Q: The target is an SDR family NAD(P)-dependent oxidoreductase from Alphaproteobacteria.

Target sequence: MKDFSGKIAVVTGGGSGIGRALVQALTSEGCSVAMCDIREADMLETVRIAEKTAVQGVKITTFVADVAQEKETLAFRDHTGEQHETDHVHLLFNNAGIGGGGSMINTP

Starting minibinder: MSDAIVVNIIPDKKEIDKEEAKKKVKPGPALAKLKGESEGVRNIFVIAKNGKFRIIEIKDDGKVIYQDYIPLEELLEFLKELAAEN

A model of the two together, with the target as the first chain:
Amino acid sequence: MKDFSGKIAVVTGGGSGIGRALVQALTSEGCSVAMCDIREADMLETVRIAEKTAVQGVKITTFVADVAQEKETLAFRDHTGEQHETDHVHLLFNNAGIGGGGSMINTP
Amino acid sequence: MSDAIVVNIIPDKKEIDKEEAKKKVKPGPALAKLKGESEGVRNIFVIAKNGKFRIIEIKDDGKVIYQDYIPLEELLEFLKELAAEN
């Protein structure tokens, strides 16, 4: 892909640190973002920051999930597909997975 | 549709071995493939330190090569170029 216009990215751990920076940078380049984190308030702060620089028409969504819990990861996936009206995403930033073992990309 | 790129971000903590971290993050299409049939997934591993990123490259002979740390903007450009190689 030559740019992020019209693309959809998933960011785990989007409520702080690197994840927050990722959400802001991706949306400023025209990428829609679905993020998850364990704290809703942290994600809402990321949304406030990202909306100031987001390209018109991008969608930013949040979902409370602990990605170490497979059921919560699957719920996040389903929510993302519904909210962004898609059956796949172009980018996945697995930012929250080190402490949780990265289970969201392990197919049962 | 183009292959999805999974970027696995590993924090640079003194307690975390890079090889151990890669074992904990497994390739797979779970979030990259929300519904429908499986398609290719390309996994990239990066180490994050002080707001910068080092891409971990594994050569065909199993040798691990670490690049210099780059800012987020350059990481994103790398990902665009990587996807364009399809």

A: Every structure and outcome here is a computed prediction, not a measurement.

Q: Is the effect of I16L, L31I and A83E on affinity positive, negative, or null?

A: About null, as predicted. Binder Leu31 rests against target Thr73, Phe76, Arg77 and Leu92, contacts that Ile31 loses. Glu83 trades target Met1 for a salt bridge with Lys7, perhaps compensating, while position 16 makes no lasting contact. The start remains the template, the best design so far, on which each step builds.

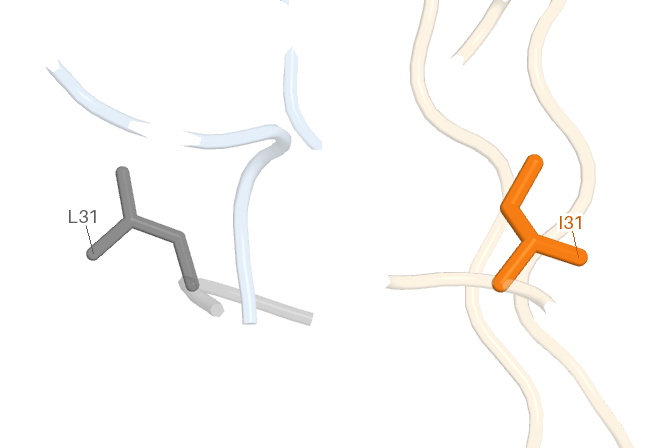
L31I, with the old binder overlaid on the new pose: old side chain gray, new orange, and target residues, blue in close-ups, too distant to appear. Dashes in these pictures mark polar contacts in a single prediction; the description keeps to bonds found in a majority of the models.

Q: What happens to binding with I9L, P11D and L76K?

A: Predicted binding deteriorates sharply, and no reliable pose emerges. The template's Ile9 touches target Ile18, Pro11 touches Ile98, and Leu76 touches Phe4 and Ala25. Charges may suit these greasy surfaces poorly, though no single change can be blamed.

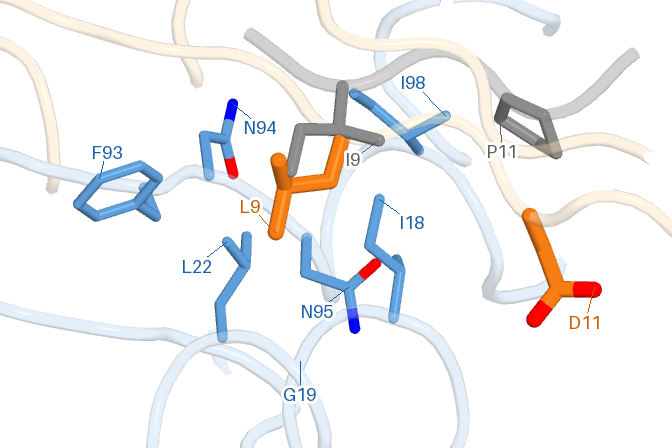
I9L and P11D near target Ile18, Asn94, Asn95 and Ile98.

Q: What's the verdict on M1H, K24Y and E39Q?

A: Favourable: modelled binding improves. Binder Glu39 has no stable partner, whereas neutral Gln39 meets target His88 and hydrogen-bonds to the Val89 backbone, a plausible source of the gain. His1 keeps target His88 but loses His90, and Tyr24 makes no lasting contact. All three enter the template.

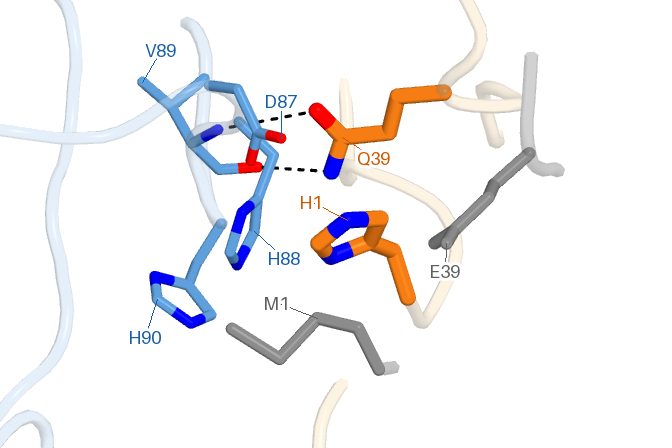
M1H and E39Q beside target His88, Val89 and His90.

Q: How would you describe the impact of A4N, I5N and A32L?

A: Strongly negative in the prediction, with no dependable pose. Binder Ile5 pairs its backbone with target His90 and Leu92 and leans on Leu91. Asparagines there and at neighbouring position 4 may undermine this strand pairing, or Leu32 may need more room than alanine.

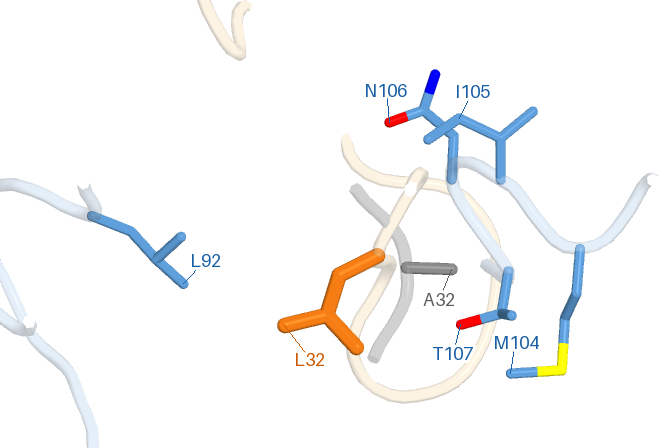
A32L overlaid on the earlier pose, near target Leu92, Met104 and Ile105.

Q: Is the effect of V7L, I9Q and P29I positive, negative, or null?

A: Negative, as computed, and the pose shifts. Binder positions 7 and 9 keep their backbone hydrogen bonds, and Ile29 only grazes target Leu92. Gln9 loses isoleucine's contact with target Ile18, suggesting that the strand needs nonpolar packing too.

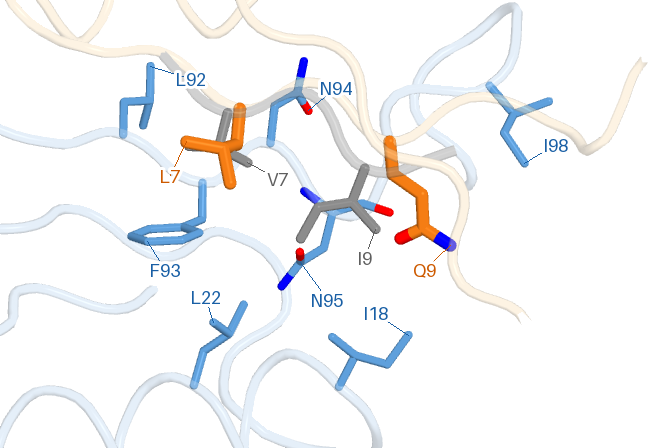
I9Q and V7L near target Ile18, Phe93 and Asn94.

Q: What happens when the binder carries P29R, F53Q and L76S?

A: Binding is expected to deteriorate greatly. Gln53 loses phenylalanine's contact with target Ile18, small Ser76 gives up leucine's packing on target Phe4 and Ala25, and Arg29 finds no partner. The binder shifts, plausibly because it has shed hydrophobic support.

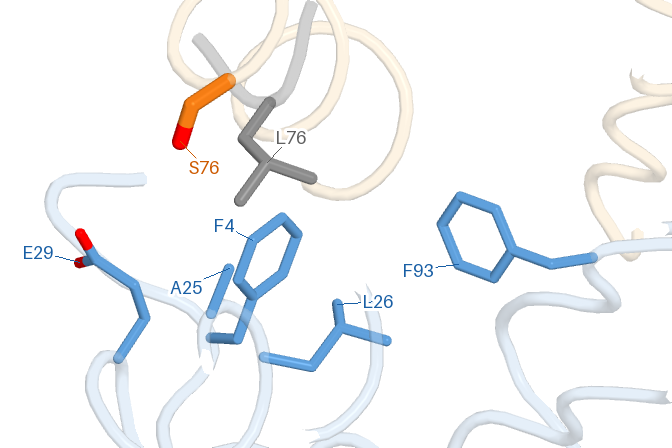
L76S near target Phe4, Ala25 and Glu29.

Q: What's the verdict on K33N?

A: Favourable: predicted binding improves, and Asn33 joins the template. Lys33, in a binder loop, has no steady partner, and Asn33 only brushes target Arg77. The pose shifts, but the contacts don't explain the gain.

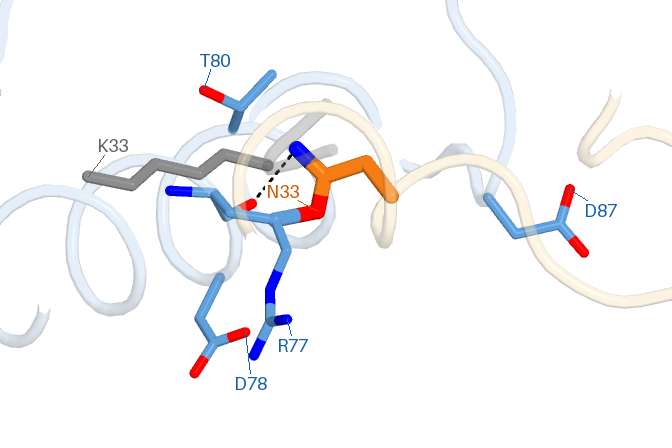
K33N near target Arg77 and Asp87, with the old binder overlaid on the new pose.

Q: How would you describe the impact of A32E, L34V and L79Y?

A: Strongly negative, as modelled, leaving no trustworthy pose. The template's Leu34 lies against target His88 and Val89, and its Leu79 against Phe93, while Ala32 has no regular contact. Resizing those packing residues or adding charge could each disturb the fit.

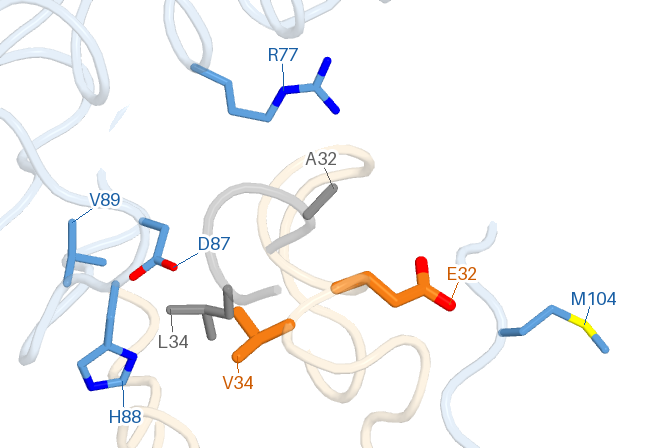
L34V and A32E overlaid on the earlier pose, near target Asp87, His88 and Val89.

Q: Is the effect of P27L, A30K and L72F positive, negative, or null?

A: Positive, by prediction, and all three are kept. Leu27 gains target Asn94, Lys30 settles against target Thr73, and Phe72 offers a larger nonpolar face to the same target helix residues, Ala21, Leu22 and Ala25. Binder Lys23 and Tyr24 also reach target Ile98, so the gain may be shared.

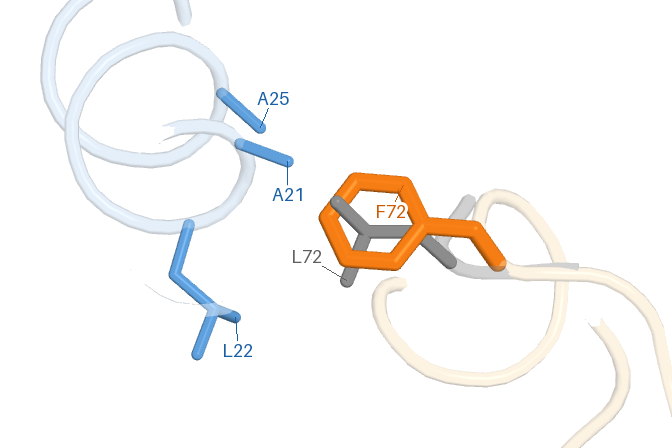
L72F against target Ala21, Leu22 and Ala25.

Q: What happens to binding with N8V, A32Q and A84W?

A: Computed binding deteriorates sharply. Val8 cannot make asparagine's side-chain hydrogen bond to target Asn94, which may matter. Gln32 merely skims the target, and Trp84 trades target Met1 for Lys2. A new salt bridge from binder Glu81 to that lysine doesn't rescue the design.

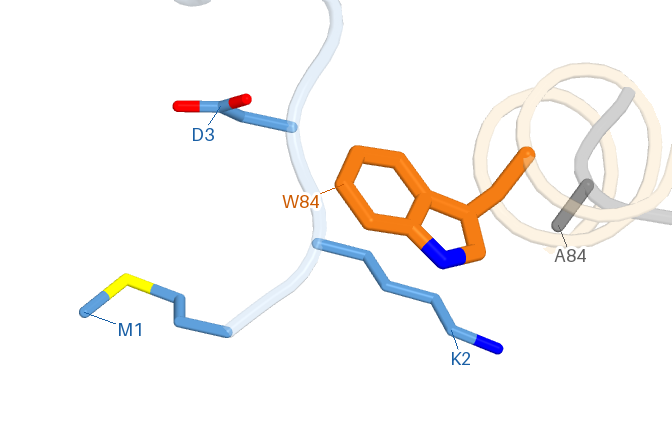
A84W beside target Met1, Lys2 and Asp3.

Q: What's the verdict on A4V, E37R and F53L?

A: Unfavourable, with weaker predicted binding. Val4 adds target His90 and Leu91, Arg37 removes a like-charge pairing with target Asp87, and position 53 still grazes target Ile18. The cost may lie elsewhere: binder Tyr24, Lys30 and Leu31 lose interactions with target Asn94, Thr73 and Arg77, respectively.

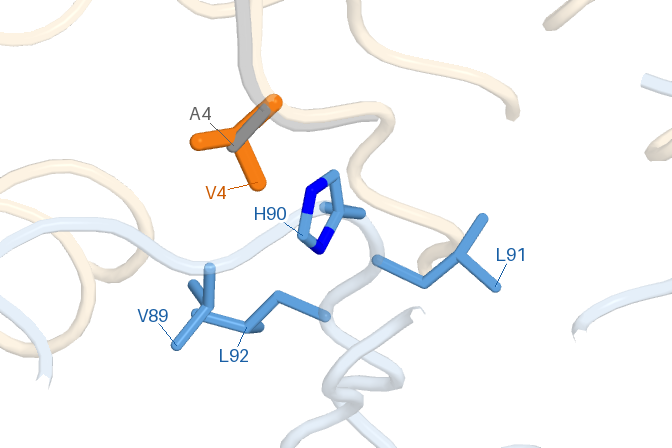
A4V beside target Val89, His90 and Leu91.

Q: How would you describe the impact of L79Y alone?

A: Negative, the prediction says. Tyr79 keeps target Phe93 and adds Phe4 and Leu22, but binder Ala4, Lys35 and Glu37 lose contacts with the target loop around Asp87. A bulky ring with a polar tip may fit this hydrophobic patch only at the expense of packing elsewhere.

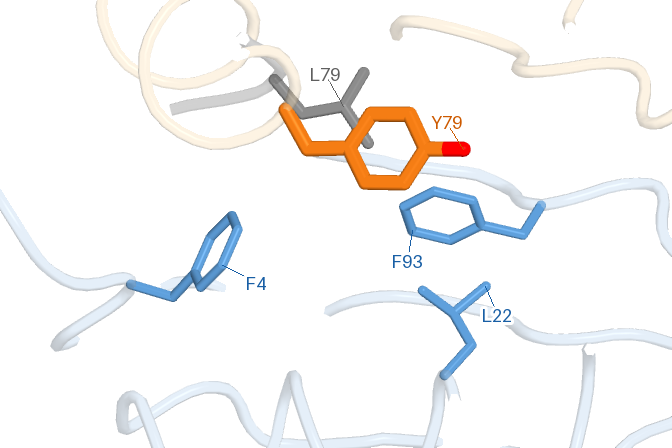
L79Y among target Phe4, Leu22 and Phe93.

Q: Is the effect of E37K positive, negative, or null?

A: Essentially null, as modelled, so the template keeps Glu37. Lysine turns a like-charge pairing with target Asp87 into a salt bridge. Such a bridge between loops may be worth little because water competes for both charges.

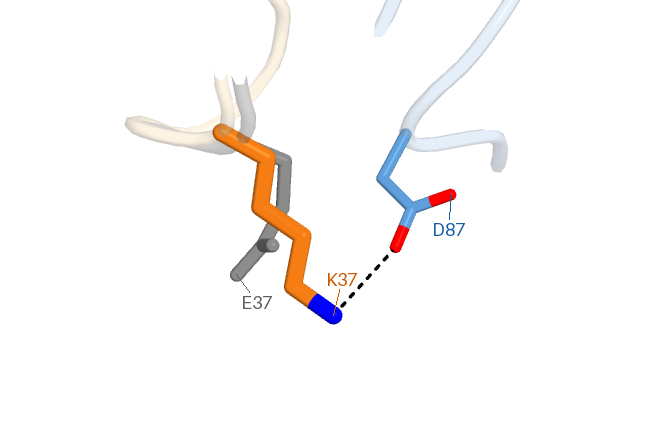
E37K beside target Asp87.

Q: What happens when the binder carries K30F, A48F and K80F?

A: Predicted binding falls steeply. Phe30 spreads from target Thr73 onto Glu70 and Leu74, and Phe48 presses on target Ile18, but Phe80 forfeits lysine's salt bridge with target Glu29. That loss, or lost packing at binder Ala4, Lys23 and Leu27, may outweigh the new contacts.

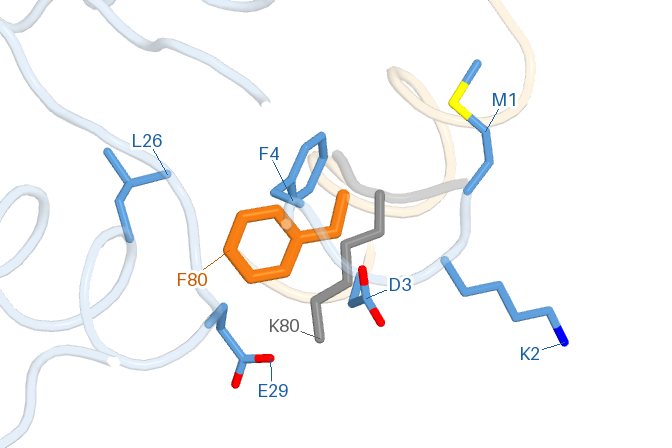
K80F near target Phe4, Leu26 and Glu29.

Q: What's the verdict on P11K, L34I and A83L?

A: Favourable: computed binding improves, making this the template. Where Pro11 has no lasting contact, Lys11 lies on target Ile18 and hydrogen-bonds to Asn95. Leu83 exchanges alanine's contact with target Met1 for Phe4, His90 and Leu91, plausibly filling a hydrophobic space. Ile34 keeps target Thr86, Asp87 and His88 but loses Arg77.

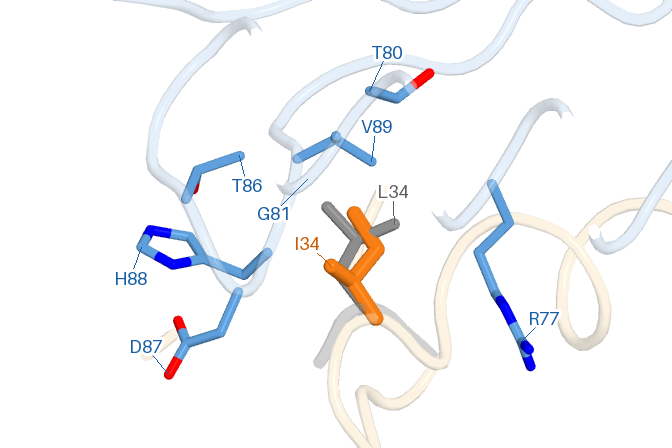
L34I near target Arg77, Thr86, Asp87 and His88.

Q: How would you describe the impact of D3K, A4P and Y24K?

A: Negative, by prediction. Lys24 adds hydrogen bonds to the backbone of target Asn94 and Ala96, but Lys3 has no partner and Pro4 loosens alanine's contact with target Val89. Proline may distort the start of the binder's pairing strand, though this step doesn't isolate it.

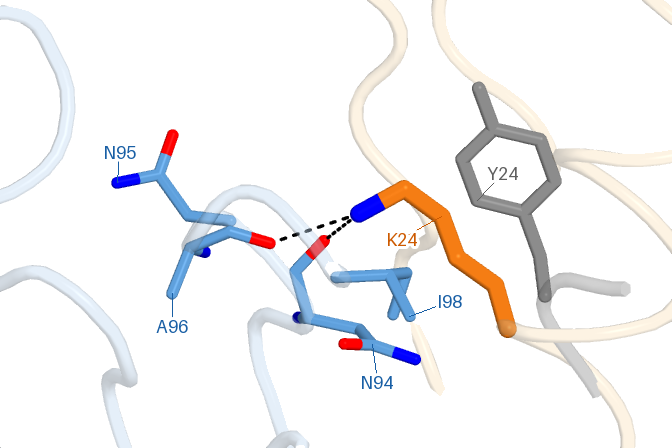
Y24K near target Asn94, Ala96 and Ile98.

Q: Is the effect of I5V, Y24N and K35R positive, negative, or null?

A: Negative, as computed. Val5 preserves the strand contacts, and Arg35 gains a salt bridge to target Asp87 and a hydrogen bond to Gly81. However, Asn24 loses tyrosine's packing on target Ile98, and binder Leu27 and Ile34 lose target Val67 and His88. Lost packing may outweigh the polar gains.

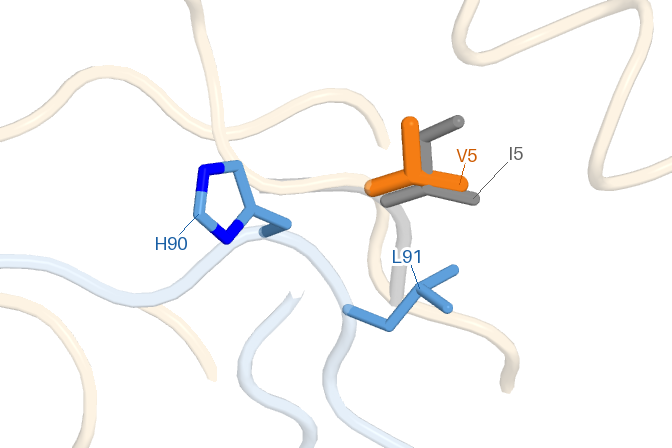
I5V beside target His90 and Leu91.

Q: Which design is best overall?

A: The one carrying M1H, P11K, K24Y, P27L, A30K, K33N, L34I, E39Q, L72F and A83L, which is predicted to bind far better than the start.

Its sequence: HSDAIVVNIIKDKKEIDKEEAKKYVKLGPKLANIKGESQGVRNIFVIAKNGKFRIIEIKDDGKVIYQDYIPFEELLEFLKELLAEN

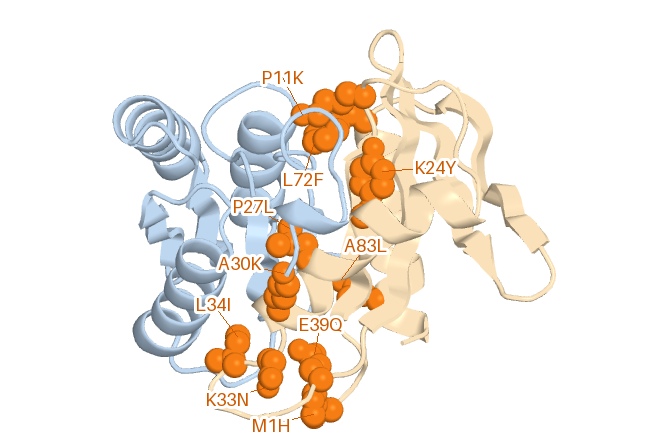
The final complex, target pale blue and binder pale orange, with side chains that differ from the start as orange spheres.

Q: What does this target want from a binder?

A: The predictions favour a strand whose positions 5, 7 and 9 pair with the backbone of target His90, Leu92 and Asn94 while laying branched nonpolar side chains on Leu91, Phe93 and Ile18. Binder Asn8 and Lys11 add hydrogen bonds to target Asn94 and Asn95.

They also favour a hydrophobic helix face, with binder Phe72 on target Ala21, Leu22 and Ala25, leucines 76, 79 and 83 around target Phe4, and Lys80 bridging to target Glu29. On the other binder helix, Tyr24, Leu27 and Leu31 cover target Ile98, Val67 and Phe76. Nonpolar Ile34 and neutral Gln39 hold the target loop around His88, and binder Asn33 is the only gain traced to a single change.

The predictions argue against tyrosine at 79 and, less surely because the changes come in groups, against polar residues at 5, 9 or 76, proline at 4, and losing Asn8 or Lys80. Extra contacts or salt bridges do not reliably help, especially when existing packing is lost.